# Designing a minibinder against a thioesterase domain-containing protein

The target is a thioesterase domain-containing protein from Actinomycetes.

Target sequence: MSDTDRAATDADDAAPSRPAATARTATPADGASPATGAVLAELQRVTRGTLAERLGIQLLEARADRVVGTMPVAGNTQPYGLLHGGASVALAETLGSYAAALHAGPGRQAVGLEVSATHHRGVRDGVVTGRATALHLGRTTASYEIVVEDETARRVCTARLTCLLIAARGESQSTDTSDLLATEPASVADPRD

Starting binder sequence: GLSRQKMIQALLYMAQLPEKDVTKEELEKFIKENGFDSEEHKELREKLIKAFKAEQEYRKKKQ

Computed backbone of the complex, before any changes:
Amino acid sequence: MSDTDRAATDADDAAPSRPAATARTATPADGASPATGAVLAELQRVTRGTLAERLGIQLLEARADRVVGTMPVAGNTQPYGLLHGGASVALAETLGSYAAALHAGPGRQAVGLEVSATHHRGVRDGVVTGRATALHLGRTTASYEIVVEDETARRVCTARLTCLLIAARGESQSTDTSDLLATEPASVADPRD
Amino acid sequence: GLSRQKMIQALLYMAQLPEKDVTKEELEKFIKENGFDSEEHKELREKLIKAFKAEQEYRKKKQ
Repeated sequence: MSDTDRAATDADDAAPSRPAATARTATPADGASPATGAVLAELQRVTRGTLAERLGIQLLEARADRVVGTMPVAGNTQPYGLLHGGASVALAETLGSYAAALHAGPGRQAVGLEVSATHHRGVRDGVVTGRATALHLGRTTASYEIVVEDETARRVCTARLTCLLIAARGESQSTDTSDLLATEPASVADPRD
Repeated sequence: GLSRQKMIQALLYMAQLPEKDVTKEELEKFIKENGFDSEEHKELREKLIKAFKAEQEYRKKKQ
């Protein structure tokens, strides 16, 4: 593989002297309420043993209308050494699903319905930051835009996620047979294969 | 052991605390009604109470 592929575009890998980049490091916002910190800690804890942990996702902010997290490029690359586009999509789905769960609140859960993404820029090293922001916070659905940026705040990926909001155990009113996802295990219920 | 479902329920409740003025009575009701008052869930109950108290202090100082 060519060792010079990083040097192709001057504007895309601009010099490291960034004026506002320090605000985007993995440090939580100063002055955040203590409950916000507790939510971040518990959300990070429940992701142990999940794909989010395998990808190295770290959360910086978590609210129903905004979830921000980071993901290292190292360990998440495709064979030519760039951040895998699927890893960007997994980051987007993770952040958006957490935001949707926070919107749903206790007693309900968010399940992914659709995710789409456009990949704009390759990233070879460092950390990317994803920011999920609410597009629609409804009673039965929530949708988010997720923007993934590199360390210089250049756009790497733009994604959209739509989640369905359902009762936390699928047995909400019992005997409810209208739930498409309760009988379709294909996208979610395949941990053993 | 701690059920993942209880952990998620607790964190979703804590997420409400910055967004609205939850009273002590509302917290106590949540704890009792959702089974957090058992010995099995002592750690989660303590996290809920700690987050509530810290948020109440934070609100007083930011007023």

Every structure and binding outcome here comes from computation, not from measurement.

## Contacts around target Pro34 and Pro106

Q: Binder Tyr58, on helix 3, rests against target Ser33 and Pro34 and hydrogen-bonds to the backbone of Gly31. Would the Tyr58→Trp candidate be predicted to bind more weakly than the starting design, or more strongly?

A: More weakly. Trp58 lies along target Ala32, Ser33 and Pro34, but the binder shifts and its Leu12 leaves target Gly105 and Pro106. The hydrogen bond goes with the tyrosine hydroxyl, which may contribute in this setting. The starting design remains the best design so far.

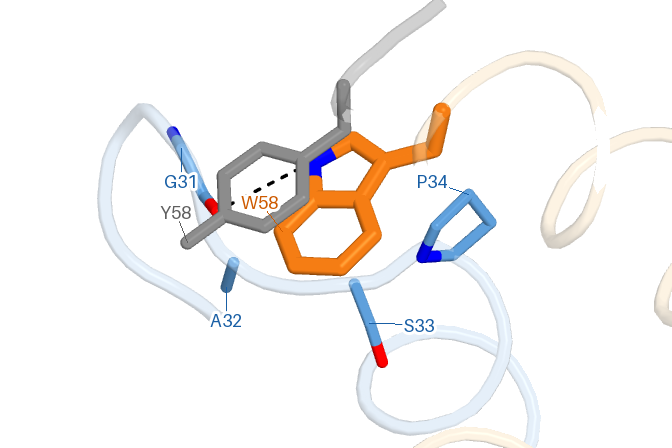
Tyr58→Trp, with the old side chain gray, the new one orange, and target Gly31, Ala32, Ser33 and Pro34 blue. Throughout, dashed lines are the polar contacts of just the one model drawn; the discussion ignores those that don't recur across predictions.

Q: On binder helix 1, Ile8 grazes target Val46, while Leu12 sits against target Ala101, Leu102, Gly105 and Pro106. Can you tell me if Ile8→Leu/Leu12→Phe compromises predicted binding?

A: Yes, severely, and no reliable bound arrangement emerges. The ring may be too bulky for position 12, but either mutation could be responsible.

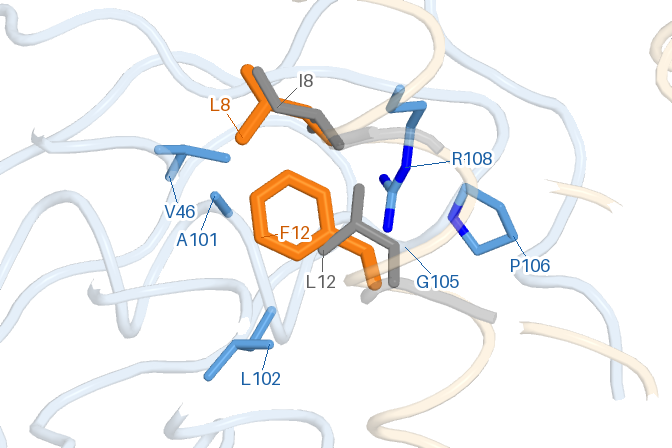
Ile8→Leu/Leu12→Phe near target Val46, Ala101, Leu102 and Pro106.

Q: Binder Gln9, on helix 1, only just reaches target Pro106. May I ask whether Gln9→Tyr reduces the binder's modelled hold?

A: Yes, the predicted hold is reduced. Tyr9 meets target Leu102, Gly105 and Pro106, but the binder moves and its Leu12 loses the latter two. The ring seems to compete with its neighbor for one surface.

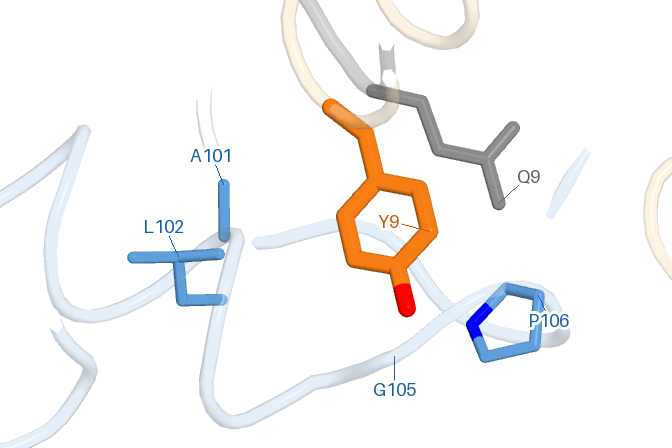
Gln9→Tyr beside target Leu102, Gly105 and Pro106.

Q: Binder Leu12 covers the target patch around Ala101 and Pro106, and Glu19, further along helix 1, brushes target Arg63. Good or bad for predicted binding: Leu12→Phe/Glu19→Val?

A: Very bad, with no dependable placement of the binder. Phe12 is common to two poor candidates and so falls under suspicion, though it is not tested alone.

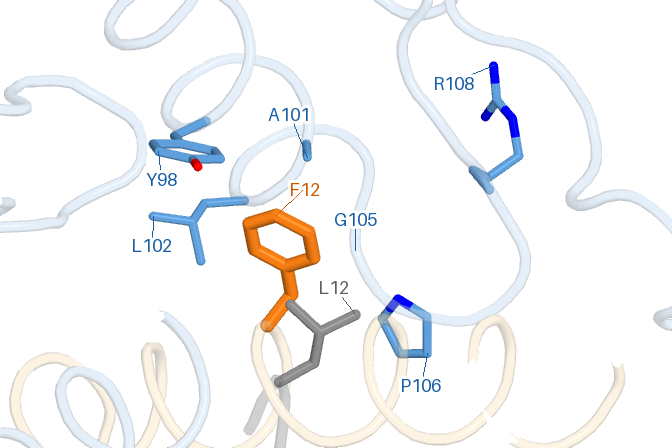
Leu12→Phe among target Tyr98, Ala101, Leu102 and Pro106.

Q: Binder Tyr13, on helix 1, skims target Pro106. Binder Glu55, on helix 3, hydrogen-bonds to target Ser33 and the Ala35 backbone. Would Tyr13→Arg/Glu55→Arg make computed binding weaker or stronger?

A: Far weaker, and the complex is too uncertain to interpret. An arginine side chain cannot accept hydrogen bonds as glutamate does, which is a plausible cause, although the change at 13 may also matter.

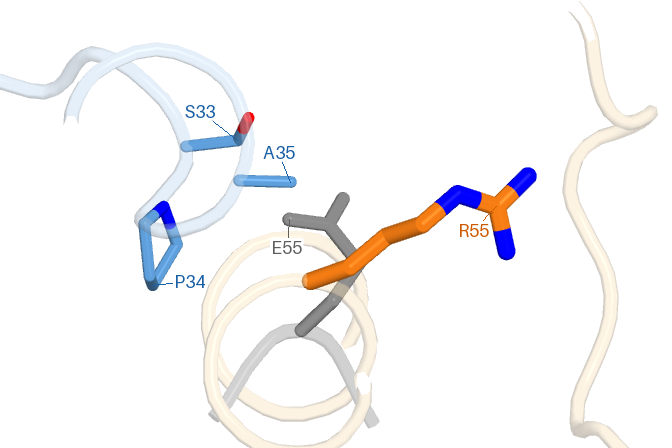
Glu55→Arg with target Ser33, Pro34 and Ala35.

## Helix 1 along the target surface

Q: Binder Met7 leans on Arg45 and Val46 in a target helix. Can you tell me if Met7→Phe is expected to compromise binding?

A: Yes, greatly. The candidate finds no convincing seat on the target. Perhaps a flexible aliphatic chain can adapt to this helix surface where a rigid ring cannot.

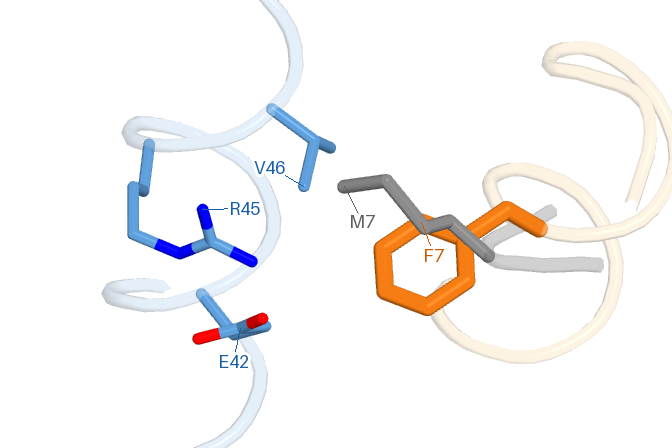
Met7→Phe beside target Glu42, Arg45 and Val46.

Q: Binder Arg4 donates a hydrogen bond to the backbone of target Val46. If you don't mind my asking, does Arg4→Ala loosen the predicted hold?

A: Yes, by a large margin, leaving the binder's position uncertain. Alanine's methyl group cannot make that bond, so Arg4 may help anchor this end of helix 1.

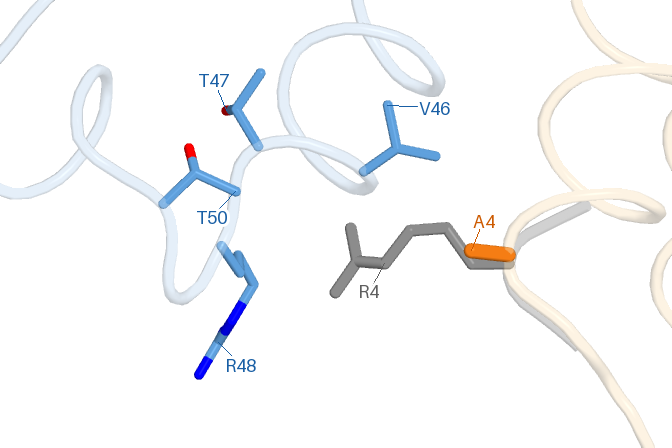
Arg4→Ala near target Val46, Thr47, Arg48 and Thr50.

Q: Binder Pro18, near the other end of the helix, touches target Ser33 and Ala35. Good or bad for modelled binding: Pro18→Leu?

A: Bad. Leu18 keeps only Ala35, and the binder repositions, gaining some contacts but pulling its Leu12 off target Gly105 and Pro106. Leucine is probably too large for this spot.

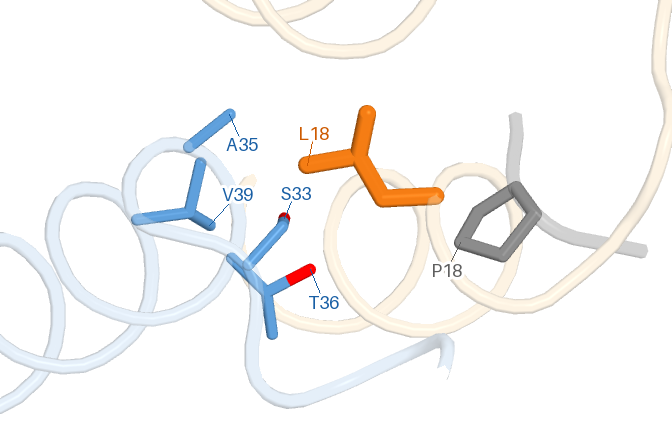
Pro18→Leu with target Ser33, Ala35, Thr36 and Val39.

Q: Binder Leu12 makes only nonpolar contact with target Ala101, Leu102, Gly105 and Pro106. Would the Leu12→Lys candidate be expected to bind more weakly than the best design so far, or more strongly?

A: More strongly, by prediction, and the mutation is carried forward. Lys12 still lies against target Ala101, Gly105 and Pro106, and adds hydrogen bonds to the backbone of Gly105 and Arg108. Its hydrocarbon stem likely does much of leucine's job while its amine reaches carbonyl oxygens just past the target helix. Elsewhere, binder Tyr58 loses its bond to target Gly31.

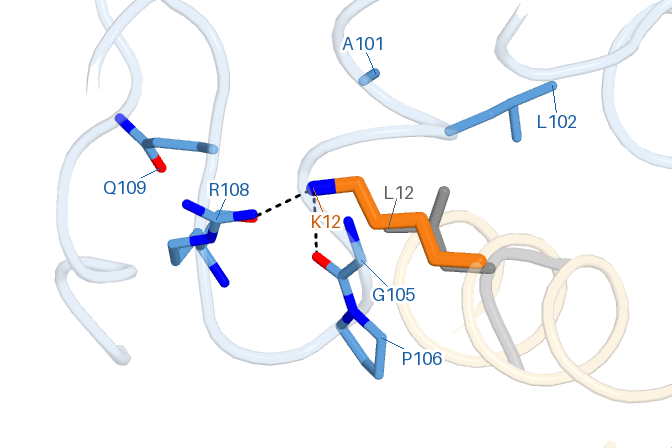
Leu12→Lys among target Ala101, Gly105, Pro106 and Arg108.

Q: In this new design, binder Pro18 still meets target Ser33 and Ala35. Can you tell me if Pro18→Ala compromises computed binding?

A: It doesn't; predicted binding strengthens, and Ala18 is kept. It touches target Ala35 and Thr36. Binder Met14 reaches target Ala38 and binder Tyr58 regains its hydrogen bond, though binder Ala15 and Leu17 lose contact. Alanine is small and suits a helix better than proline, which may let this end settle without leucine's bulk.

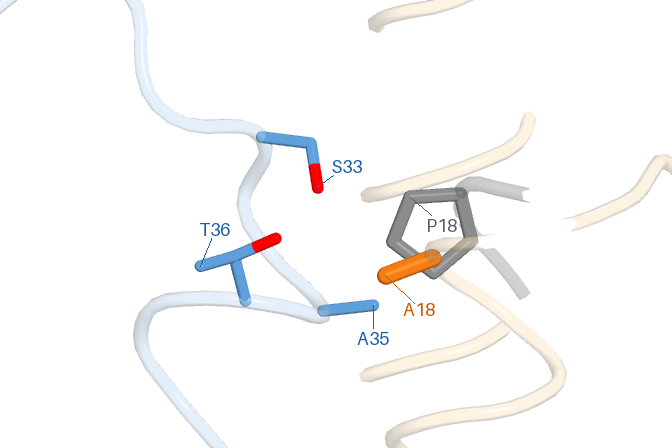
Pro18→Ala beside target Ser33, Ala35 and Thr36.

Q: Binder Leu11 nestles against target Glu42, Leu43 and Val46, while binder Asn34, on helix 2, has no lasting contact with the target. May I ask whether Leu11→Phe/Asn34→Leu reduces the modelled hold?

A: Yes, the predicted hold drops sharply, and no trustworthy complex results. A ring at 11 may crowd the target helix, but the two mutations cannot be separated here.

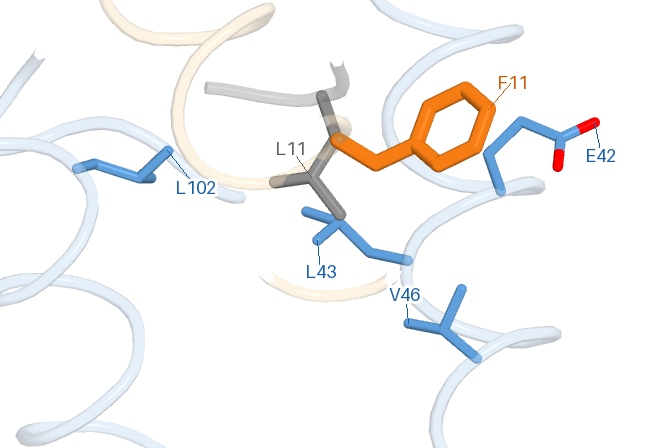
Leu11→Phe near target Glu42, Leu43, Val46 and Leu102.

Q: Binder Leu11 sits on that same patch, and binder Lys12 bonds to the backbone of target Gly105 and Arg108. Good or bad for predicted binding: Leu11→Ile/Lys12→Leu?

A: Neither, so the best design so far stands. The binder shifts, Ile11 keeps leucine's partners, and Leu12 trades the hydrogen bonds for contact with target Leu102. The contacts do not explain why giving up lysine costs so little; its advantage may depend on the surrounding residues.

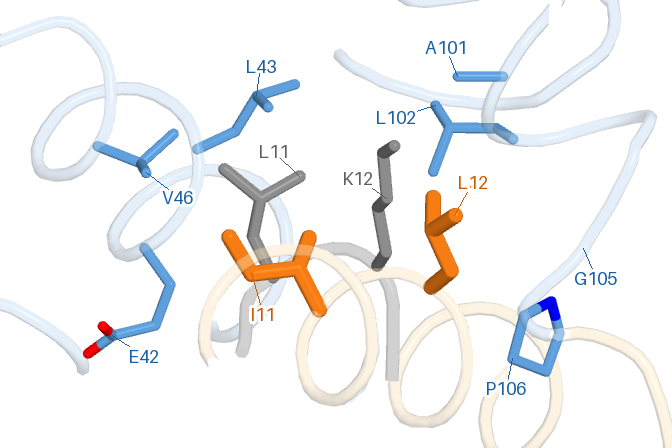
Leu11→Ile/Lys12→Leu with target Glu42, Val46, Leu102 and Pro106.

## Helices 1 and 3 against target Ser33 to Val46

Q: On binder helix 3, Ala51 scarcely reaches target Ala38, while Tyr58 covers target Ser33 and Pro34 and bonds to the Gly31 backbone. Would Ala51→Val/Tyr58→Trp make predicted binding weaker or stronger?

A: Stronger, most likely, and both mutations are carried forward. Val51 presses against target Ala35 and Ala38, and Trp58 covers Ser33 and Pro34 without the hydrogen bond. Binder Met7 loses target Arg45. Valine plausibly fills spare room beside the small target alanines. Trp58 alone fares worse in the starting design, but the background differs and Val51 is not tested alone, so the gain belongs to the pair.

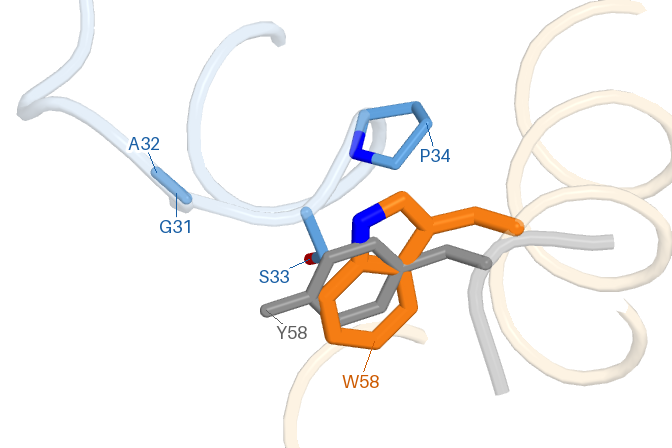
Tyr58→Trp beside target Gly31, Ala32, Ser33 and Pro34.

Q: Binder Asp21 lies in a loop and makes no consistent target contact. Binder Lys47, on helix 3, forms a salt bridge with target Glu42 but sits near the like-charged Arg45. Can you tell me if Asp21→Lys/Lys47→Phe compromises modelled binding?

A: No, predicted binding is about the same, and the pair is not adopted. The binder shifts, Phe47 rests on target Glu42, and Lys21 finds no steady partner. Losing an attraction and a repulsion together may roughly cancel out.

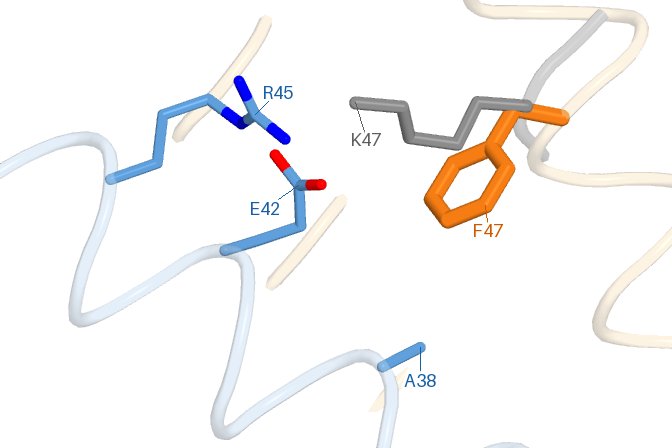
Lys47→Phe near target Ala38, Glu42 and Arg45.

Q: Binder Met7 now rests only on target Val46. Might I ask whether Met7→Leu reduces the computed hold?

A: No, the predicted hold is essentially unaffected, and Met7 stays. Leu7 also touches target Val46, although binder Ile8 no longer does. Set beside the earlier phenylalanine result, this suggests that the site prefers an aliphatic chain.

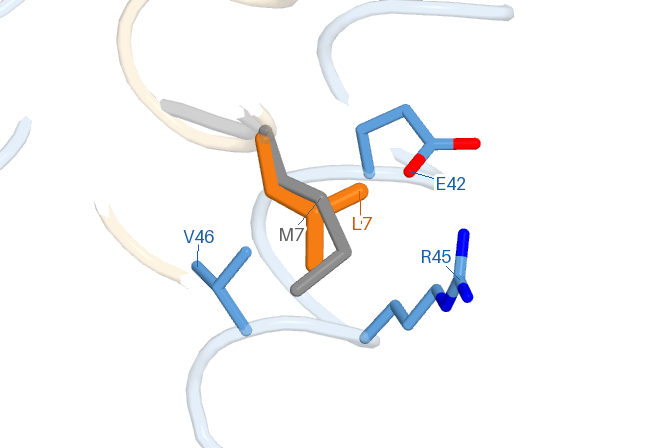
Met7→Leu with target Glu42, Arg45 and Val46.

Q: On binder helix 1, Leu11 contacts target Glu42, Leu43 and Val46, and Leu17 lightly brushes target Ala35. Good or bad for expected binding: Leu11→Met/Leu17→Ile?

A: Neither good nor bad, and both leucines stay. Met11 meets target Val39, Glu42 and Leu102, while Ile17 settles against Ala35. The new nonpolar contacts appear to be worth about as much as those given up.

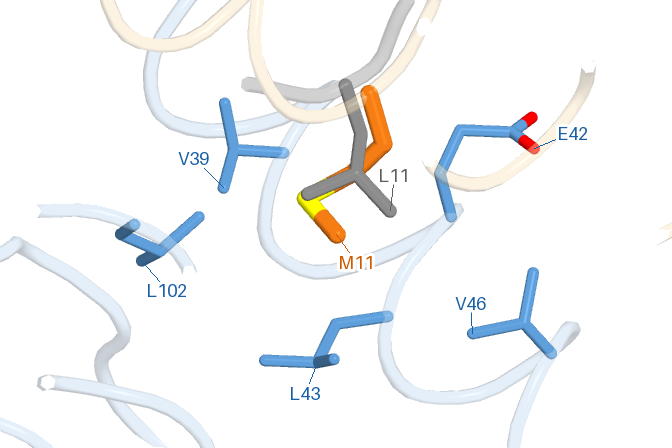
Leu11→Met among target Val39, Glu42, Leu43, Val46 and Leu102.

Q: Binder Asn34 has no regular partner on the target, whereas binder Glu55 hydrogen-bonds to target Ser33 and the Ala35 backbone. Would the Asn34→Thr/Glu55→Val candidate be predicted to bind more weakly or more strongly?

A: Much more weakly. The binder shifts, Thr34 remains unengaged, and Val55 touches target Pro34 and Ala35 without either bond. The first turn of a helix exposes backbone NH groups that welcome a carboxylate, so losing glutamate beside this one is the likelier cause, though it is not isolated.

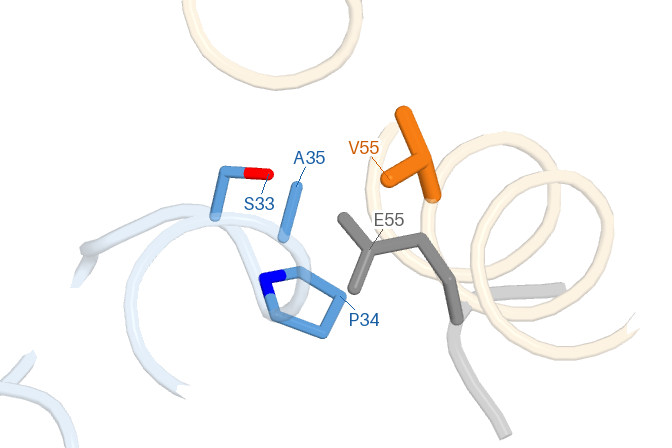
Glu55→Val beside target Ser33, Pro34 and Ala35.

Q: Binder Leu11 lies against target Glu42, Leu43 and Val46, and binder Ala54, on helix 3, against target Pro34. Can you tell me if Leu11→Met/Ala54→Pro compromises predicted binding?

A: Yes, heavily, and the binder cannot be placed with any certainty. Met11 is tolerated alongside Ile17, which points toward Pro54. Proline lacks the backbone NH that a helix relies on and may distort helix 3 right next to Glu55.

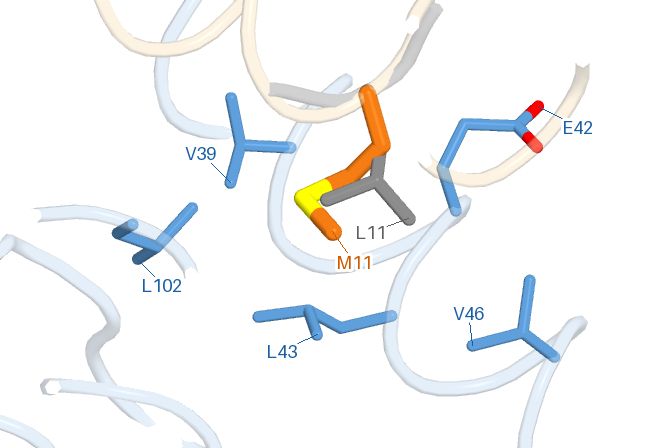
Leu11→Met near target Val39, Glu42, Leu43, Val46 and Leu102.

## The whole interface

The best design overall carries Leu12→Lys/Pro18→Ala/Ala51→Val/Tyr58→Trp. It is predicted to bind far better than the starting design, with a confidently modelled interface.

Final binder sequence: GLSRQKMIQALKYMAQLAEKDVTKEELEKFIKENGFDSEEHKELREKLIKVFKAEQEWRKKKQ

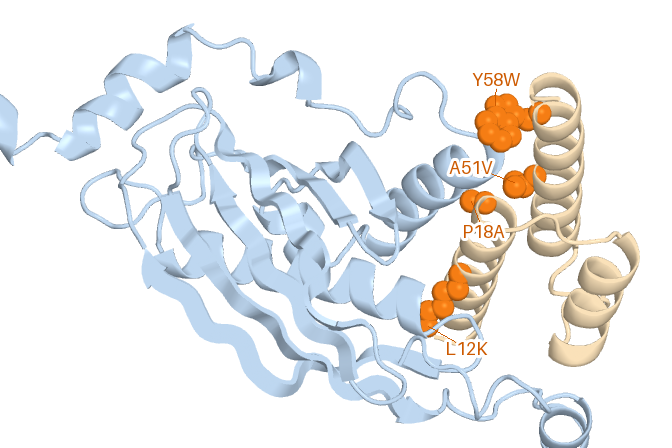
The final complex, with the target pale blue, the binder pale orange, and side chains that differ from the start as orange spheres.

On binder helix 1, the predictions favor aliphatic side chains at 7 and 11, facing the target helix around Glu42 and Val46, and a small alanine at 18, beside target Ala35. At 12 they favor lysine, which lies against target Pro106 and bonds to the nearby backbone, although leucine does about as well when paired with Ile11. Binder Arg4 seems worth keeping, even though its hydrogen bond is not among the final contacts.

On binder helix 3, they favor keeping Glu55 as a hydrogen-bond acceptor for target Ser33 and Ala35, with Ala54 and the Val51/Trp58 pair supplying nonpolar contact around it. The salt bridge from binder Lys47 appears replaceable.

The predictions argue against aromatic rings at binder positions 7 and 9 and against leucine at 18. With less certainty, because these mutations come only in pairs, they also disfavor phenylalanine at 11 or 12, proline at 54, and loss of the carboxylate at 55.